The target was 50S ribosomal protein L7 from Vagococcus, or possibly one domain of it.

Target sequence: MTNKDKFLNLLGLATKAGKLISGDETTLKGVRSGKPKLVIVATDASEATIKKFRDKCDYYETPILVTCTKAELSYAIGKSRAIIGVCDNGFSRKMSELMKEE

The site on the target ran from a charged helix (K51, R54, D55, D58) through a loop and strand (E61 to L65) to a helical stretch near the C-terminus (N89 to E101). The binder was a nanobody, and both chains are numbered sequentially here, without an antibody numbering scheme.

Starting nanobody: QLQLQESGPGLVKPSETLSLTCTVSGGSVSSVNFEWGWIRQPPGKGLEWIGHIHYSGSTKYNPSLENRVTISVDTSKNQFSLKLSSVTAADTAVYYCARSVFGSGRLRHRGQGTLVTVSS

In silico complex, binder last:
Amino acid sequence: MTNKDKFLNLLGLATKAGKLISGDETTLKGVRSGKPKLVIVATDASEATIKKFRDKCDYYETPILVTCTKAELSYAIGKSRAIIGVCDNGFSRKMSELMKEE
Amino acid sequence: QLQLQESGPGLVKPSETLSLTCTVSGGSVSSVNFEWGWIRQPPGKGLEWIGHIHYSGSTKYNPSLENRVTISVDTSKNQFSLKLSSVTAADTAVYYCARSVFGSGRLRHRGQGTLVTVSS
């Protein structure tokens, strides 16, 4: 299994555990209040959307990954979403480590 | 409160290796939330990103420098370092260490900077 496959599987597990928020406005509000421990933005989101979340995550000191397509993220969580907030330290750490490995 | 302090020689001879250390206080280089990096500003020019490291050892370098750059972390001393090999006069600059939120790519919290001159 690739690290990307492991990441998407872990995202599915986090969904089942009720540890995610998703969507542009919901995730942005969450970032402002410190709720997500990691934000994921689809690689095929608009440049404006990616910049908005990079800027806000930088300001609020929330880790961010721009990874996977909207289709891949949506399949993993069972909703059509380009933006996901991971609201659990354990899931967030493992996801970050998977996408940092070479 | 987070403080970053650069240290190292201010003068390096051409063809030698520039070596700098950043000491971190008020924070931990082992934090999963942050990356630790180096930027520089040549005289009269803009800031140039050099690279950064996550405590796990994962690195990312400016492609124009990557064959000459090593960034490493020493968690026991709460420090991270820069080595830039085969320096020339073009490497004369003020060097800053900095912290970035993981994945943001923005090295906002910087030290005061240290001038390194490459000269015979």

Every structure and every effect on binding described here came from computation, and none was measured. Each step made one substitution in the best design so far and was judged against that design.

## Step 1: V101P

V101P, in CDR3, was predicted to strongly disfavor complex formation. Valine had rested against the target's loop residues E61 and T62, but the proline variant could not be placed reliably. Proline restricts the backbone and may have distorted CDR3. Valine stayed.

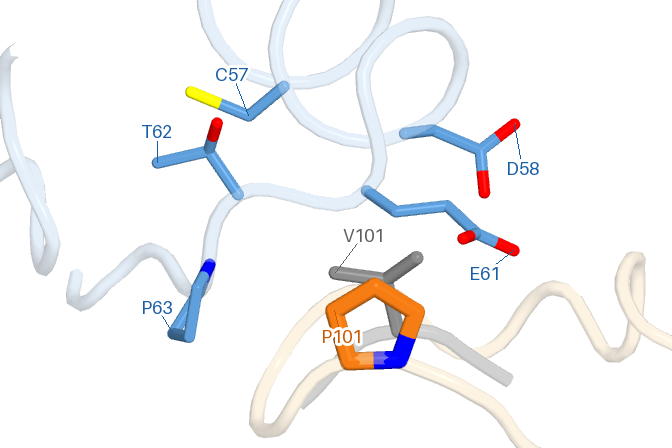
V101P is shown with the old side chain in gray, the new one in orange and target residues, including E61, T62 and P63, in blue. Dashes in these pictures mark polar contacts in a single prediction; the text counts only contacts that most of the models share.

## Step 2: G103Y

Computationally, the binder carrying G103Y in CDR3 bound far less favorably than the starting design. Glycine had only grazed target R54 and I64, and tyrosine left no dependable binding arrangement. The loop may have needed glycine's small size or backbone freedom, so even a residue with little contact can matter. Glycine was retained.

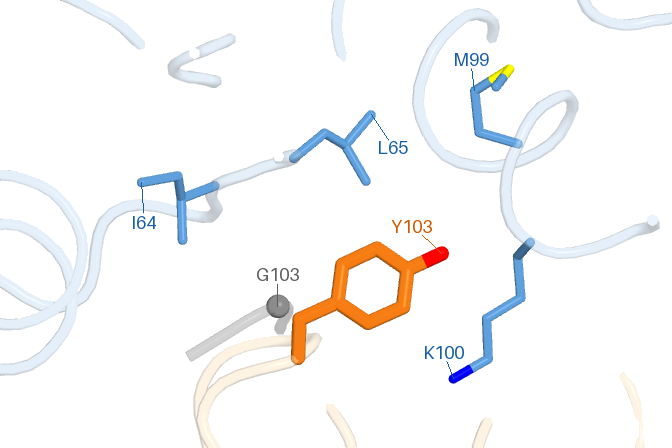
G103Y is shown with target I64, L65, M99 and K100.

## Step 3: Y55N

With Y55N in CDR2, predicted binding came out about equal to that of the starting design. Tyrosine had just brushed target E97, and asparagine made no lasting contact, so there was apparently little to lose in this design. With nothing gained, tyrosine stayed.

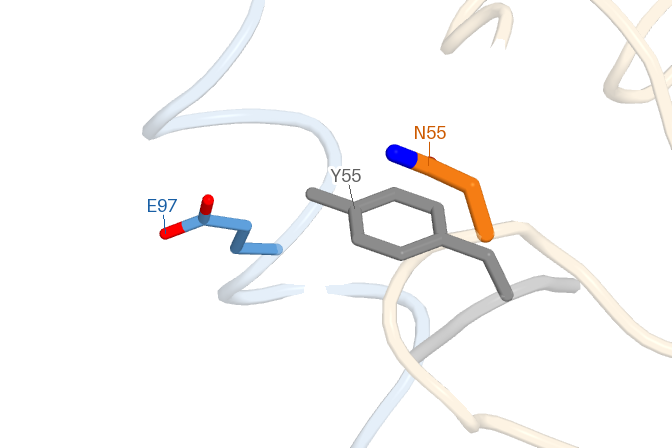
Y55N is shown with target E97.

## Step 4: R106K

R106K, in CDR3, was computed to be affinity-neutral. Lysine preserved arginine's salt bridge to target D55 and its packing against D58, suggesting that either positive side chain could serve. The close approach to the target's like-charged K51 disappeared without evident benefit, and arginine remained.

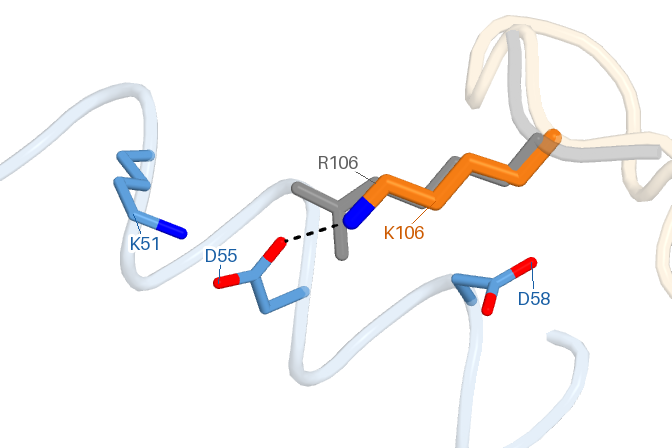
R106K is shown with target K51, D55 and D58.

## Step 5: E35Y

E35Y, in CDR1, was expected to hinder complex formation severely. Glutamate had formed a salt bridge with target K100, whereas the variant had no well-defined position on the target. The lost charge, the added bulk or both could have been responsible. Glutamate was kept.

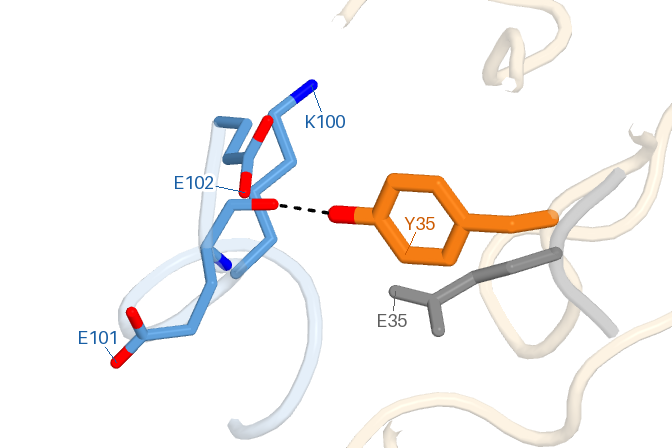
E35Y is shown with target K100, E101 and E102.

## Step 6: V101Y

As modelled, the binder carrying V101Y bound much more poorly than the starting design. Valine's fit against target E61 and T62 gave way to an uncertain complex. Together with the proline result, this suggested that the CDR3 position needed a compact side chain on an ordinary backbone. Valine again stayed.

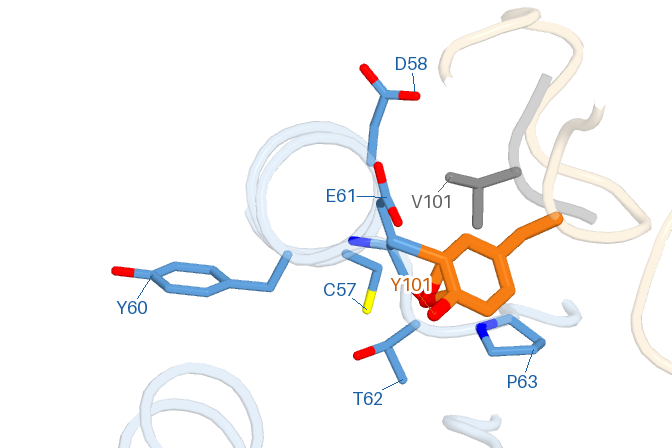
V101Y is shown with target D58, Y60, E61, T62 and P63.

## Step 7: F102P

With F102P in CDR3, predicted binding came out far weaker. Phenylalanine had lain against target P63, L65, S96 and K100, while its backbone hydrogen-bonded to that of I64. No trustworthy placement emerged with proline, which lacks an amide hydrogen and may have disrupted both the backbone pairing and the packing. It was discarded.

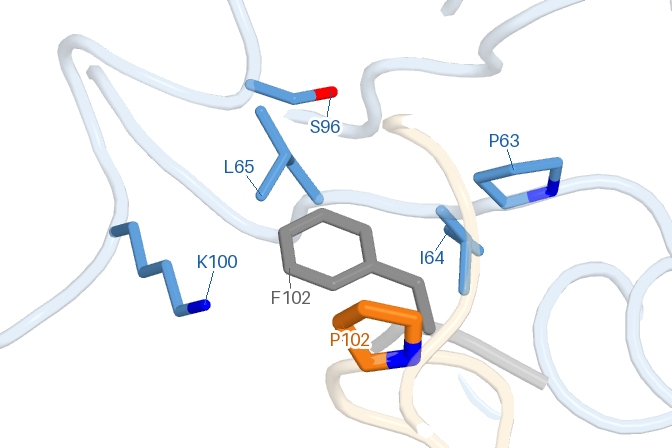
F102P is shown with target P63, I64, L65, S96 and K100.

## Step 8: F102R

F102R was predicted to be sharply affinity-reducing. With phenylalanine's ring gone, the binder found no convincing seat on the target. Arginine's charge was probably ill suited to the nonpolar surface of target P63 and L65, especially beside the positive K100. This substitution was also dropped.

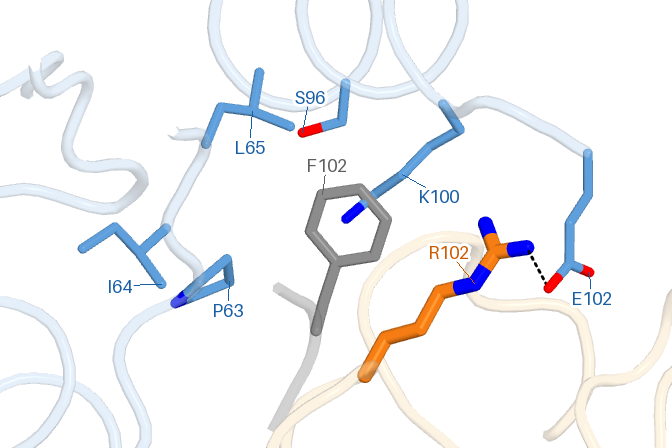
F102R is shown with target P63, L65, K100 and E102.

## Step 9: F102L

F102L was predicted to strongly favor complex formation. Leucine kept the backbone hydrogen bond to target I64 and the packing on P63 and K100, although it gave up L65 and S96. Those losses alone did not explain the gain, but a smaller hydrophobic side chain may have let the surrounding loops settle better. The variant became the best design so far.

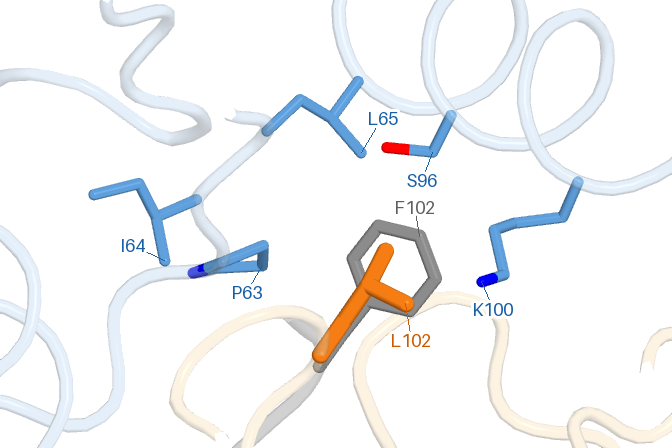
F102L is shown with target P63, I64, L65, S96 and K100.

## Step 10: R108H

Computationally, the binder carrying R108H in CDR3 bound less favorably than the F102L design. Arginine had both leaned on target D58 and formed a salt bridge with it, while histidine offered only a hydrogen bond. Shorter and mostly uncharged, histidine was probably a poorer partner for aspartate. Arginine stayed.

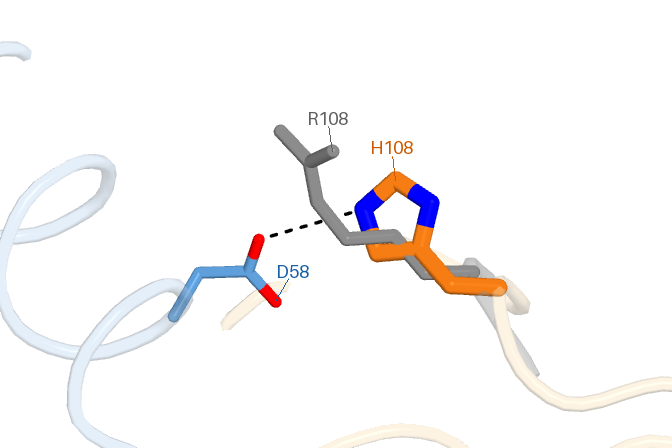
R108H is shown with target D58.

## Step 11: H54Q

With H54Q in CDR2, modelled binding came out much weaker than for the best design so far. Histidine had packed against target K100, and the glutamine variant could not be positioned with any certainty. A flat ring may have supported the lysine's long side chain better than a flexible amide could. Glutamine was not adopted.

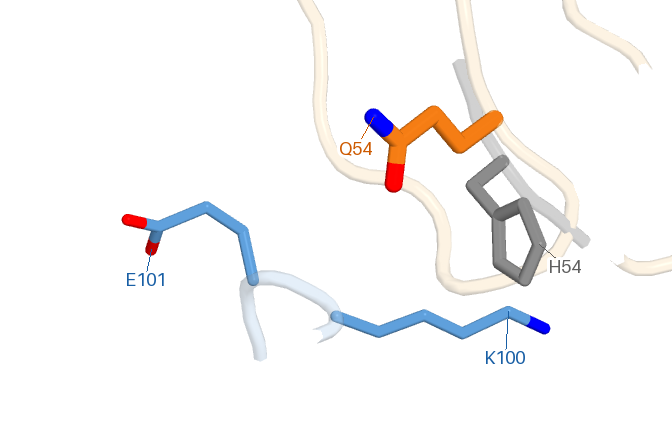
H54Q is shown with target K100 and E101.

## Step 12: Y55W

Y55W, in CDR2, was computed to be affinity-reducing. In the F102L design, this tyrosine hydrogen-bonded to target E97, which tryptophan merely skimmed. Losing the hydroxyl probably explained the cost. The neutral Y55N result came from a design without that bond, a reminder that a position's value can depend on other substitutions. Tyrosine remained.

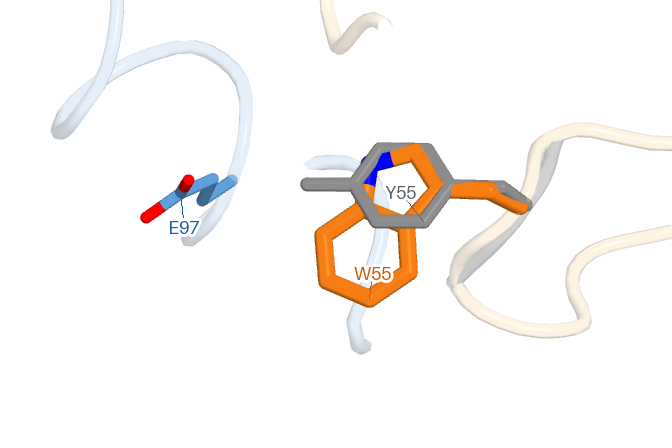
Y55W is shown with target E97.

## Step 13: S104R

S104R, in CDR3, was expected to heavily disfavor complex formation. Serine had nestled against target D58 and hydrogen-bonded to it, but arginine yielded no reliable complex. Although its charge complemented aspartate, it was probably too large for the space. Serine was kept.

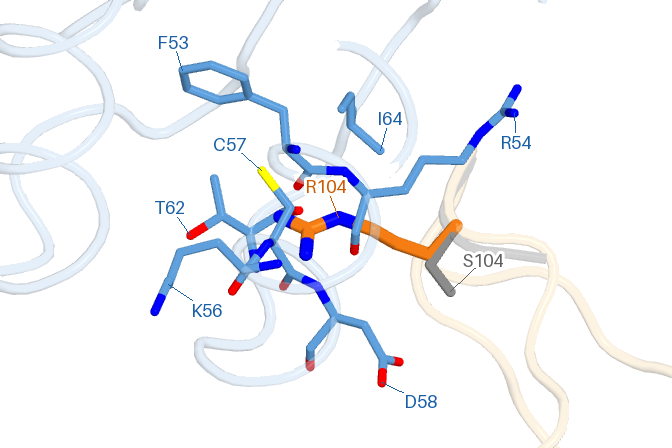
S104R is overlaid on the earlier design's pose, with target R54, C57, D58, T62 and I64.

## Step 14: L102Y

As modelled, the binder carrying L102Y in CDR3 bound far less favorably than the best design so far. Tyrosine kept leucine's contacts, added packing on target L65 and S96, and hydrogen-bonded to the backbones of S96 and K100. Elsewhere, however, binder Y55 lost its hydrogen bond to target E97, and the backbone of binder G103 lost its bond to target R54.

A bulky ring here may have shifted the rest of the interface, which would also fit leucine's advantage over phenylalanine. Extra local contacts did not ensure a better design, and leucine stayed.

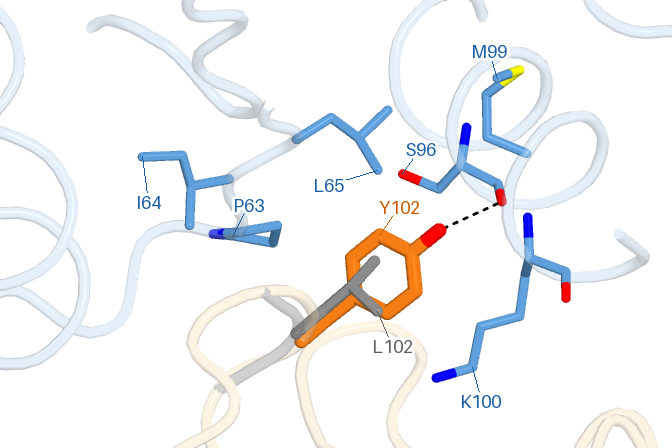
L102Y is shown with target P63, I64, L65, S96 and K100.

## Step 15: V32W

With V32W in CDR1, predicted binding came out far stronger. Valine had touched R93 and S96 on the target's helix, and tryptophan extended that coverage to S92 and loop residue P63. Binder V101 also reached target P63, while binder R99 lost its salt bridge to target E61. Broad packing across helix and loop apparently outweighed that loss, and V32W was carried forward with F102L.

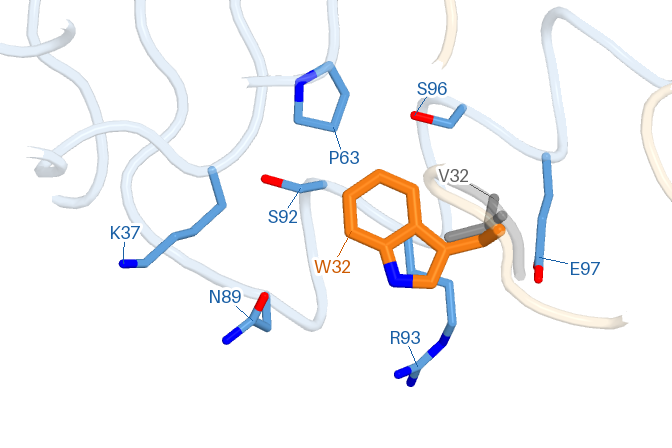
V32W is shown with target P63, S92, R93 and S96.

## Step 16: E35Q

E35Q, in CDR1, was predicted to be affinity-reducing. Glutamine, similar in size but uncharged, lost the salt bridge to target K100 and held no stable contact. Binder H54 and S58 also came away from K100, and binder Y55 lost its bond to target E97. The return of the bridge from binder R99 to target E61 did not compensate. Read alongside E35Y, this suggested that the negative charge anchored this region, and glutamate stayed.

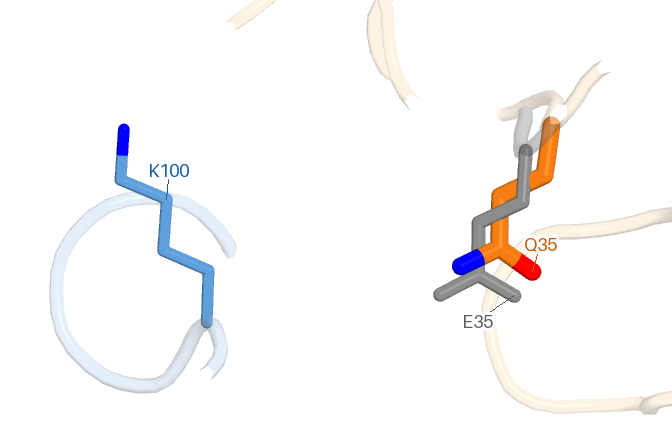
E35Q is shown with target K100.

## Step 17: H54Y

H54Y, in CDR2, was predicted to favor complex formation. Tyrosine lay against target K100 as histidine had, and binder S56 gained a hydrogen bond to that lysine's backbone. Given the glutamine result, the position seemed to prefer a ring, with the larger one perhaps seating CDR2 better. The substitution was kept.

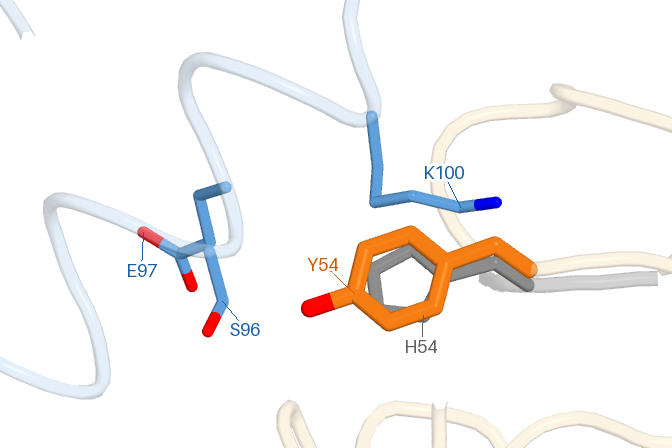
H54Y is shown with target S96, E97 and K100.

## The design and its lessons

The best design overall carried V32W+H54Y+F102L. It was predicted to bind far better than the starting nanobody, with a confidently modelled interface.

Final nanobody: QLQLQESGPGLVKPSETLSLTCTVSGGSVSSWNFEWGWIRQPPGKGLEWIGHIYYSGSTKYNPSLENRVTISVDTSKNQFSLKLSSVTAADTAVYYCARSVLGSGRLRHRGQGTLVTVSS

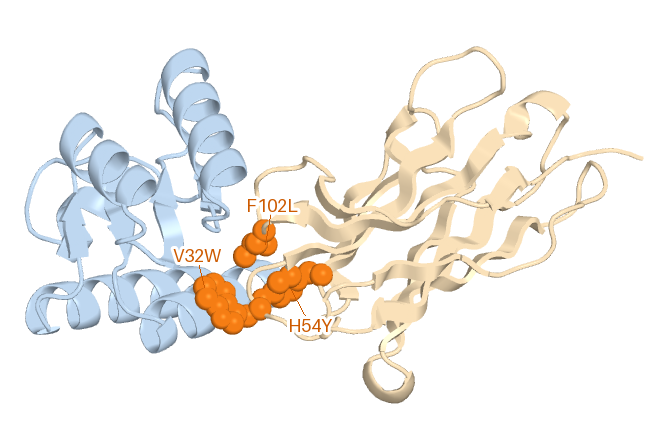
The whole final complex is shown with the target in pale blue, the binder in pale orange and the side chains of V32W+H54Y+F102L as orange spheres.

At the center of the site, the predictions favored compact CDR3 residues. Binder V101 covered the target's E61 to P63 loop, and binder G103 offered a backbone hydrogen bond to target R54. Between them, L102 paired its backbone with target I64 and, in the final complex, packed against P63, L65 and K100. The target's acidic D55 and D58 were best met by a small hydrogen-bonding residue at binder position 104, arginine or lysine at 106, and arginine at 108.

Large rings were favored in the other loops, with binder W32 spanning the target's loop and helix, Y54 against target K100 and Y55 bonding to target E97. K100 also called for a negative charge at binder position 35. The predictions argued against removing that charge or the ring at 54, against tryptophan at 55 or histidine at 108, and against introducing proline or bulky side chains where they were tried across binder positions 101 to 104.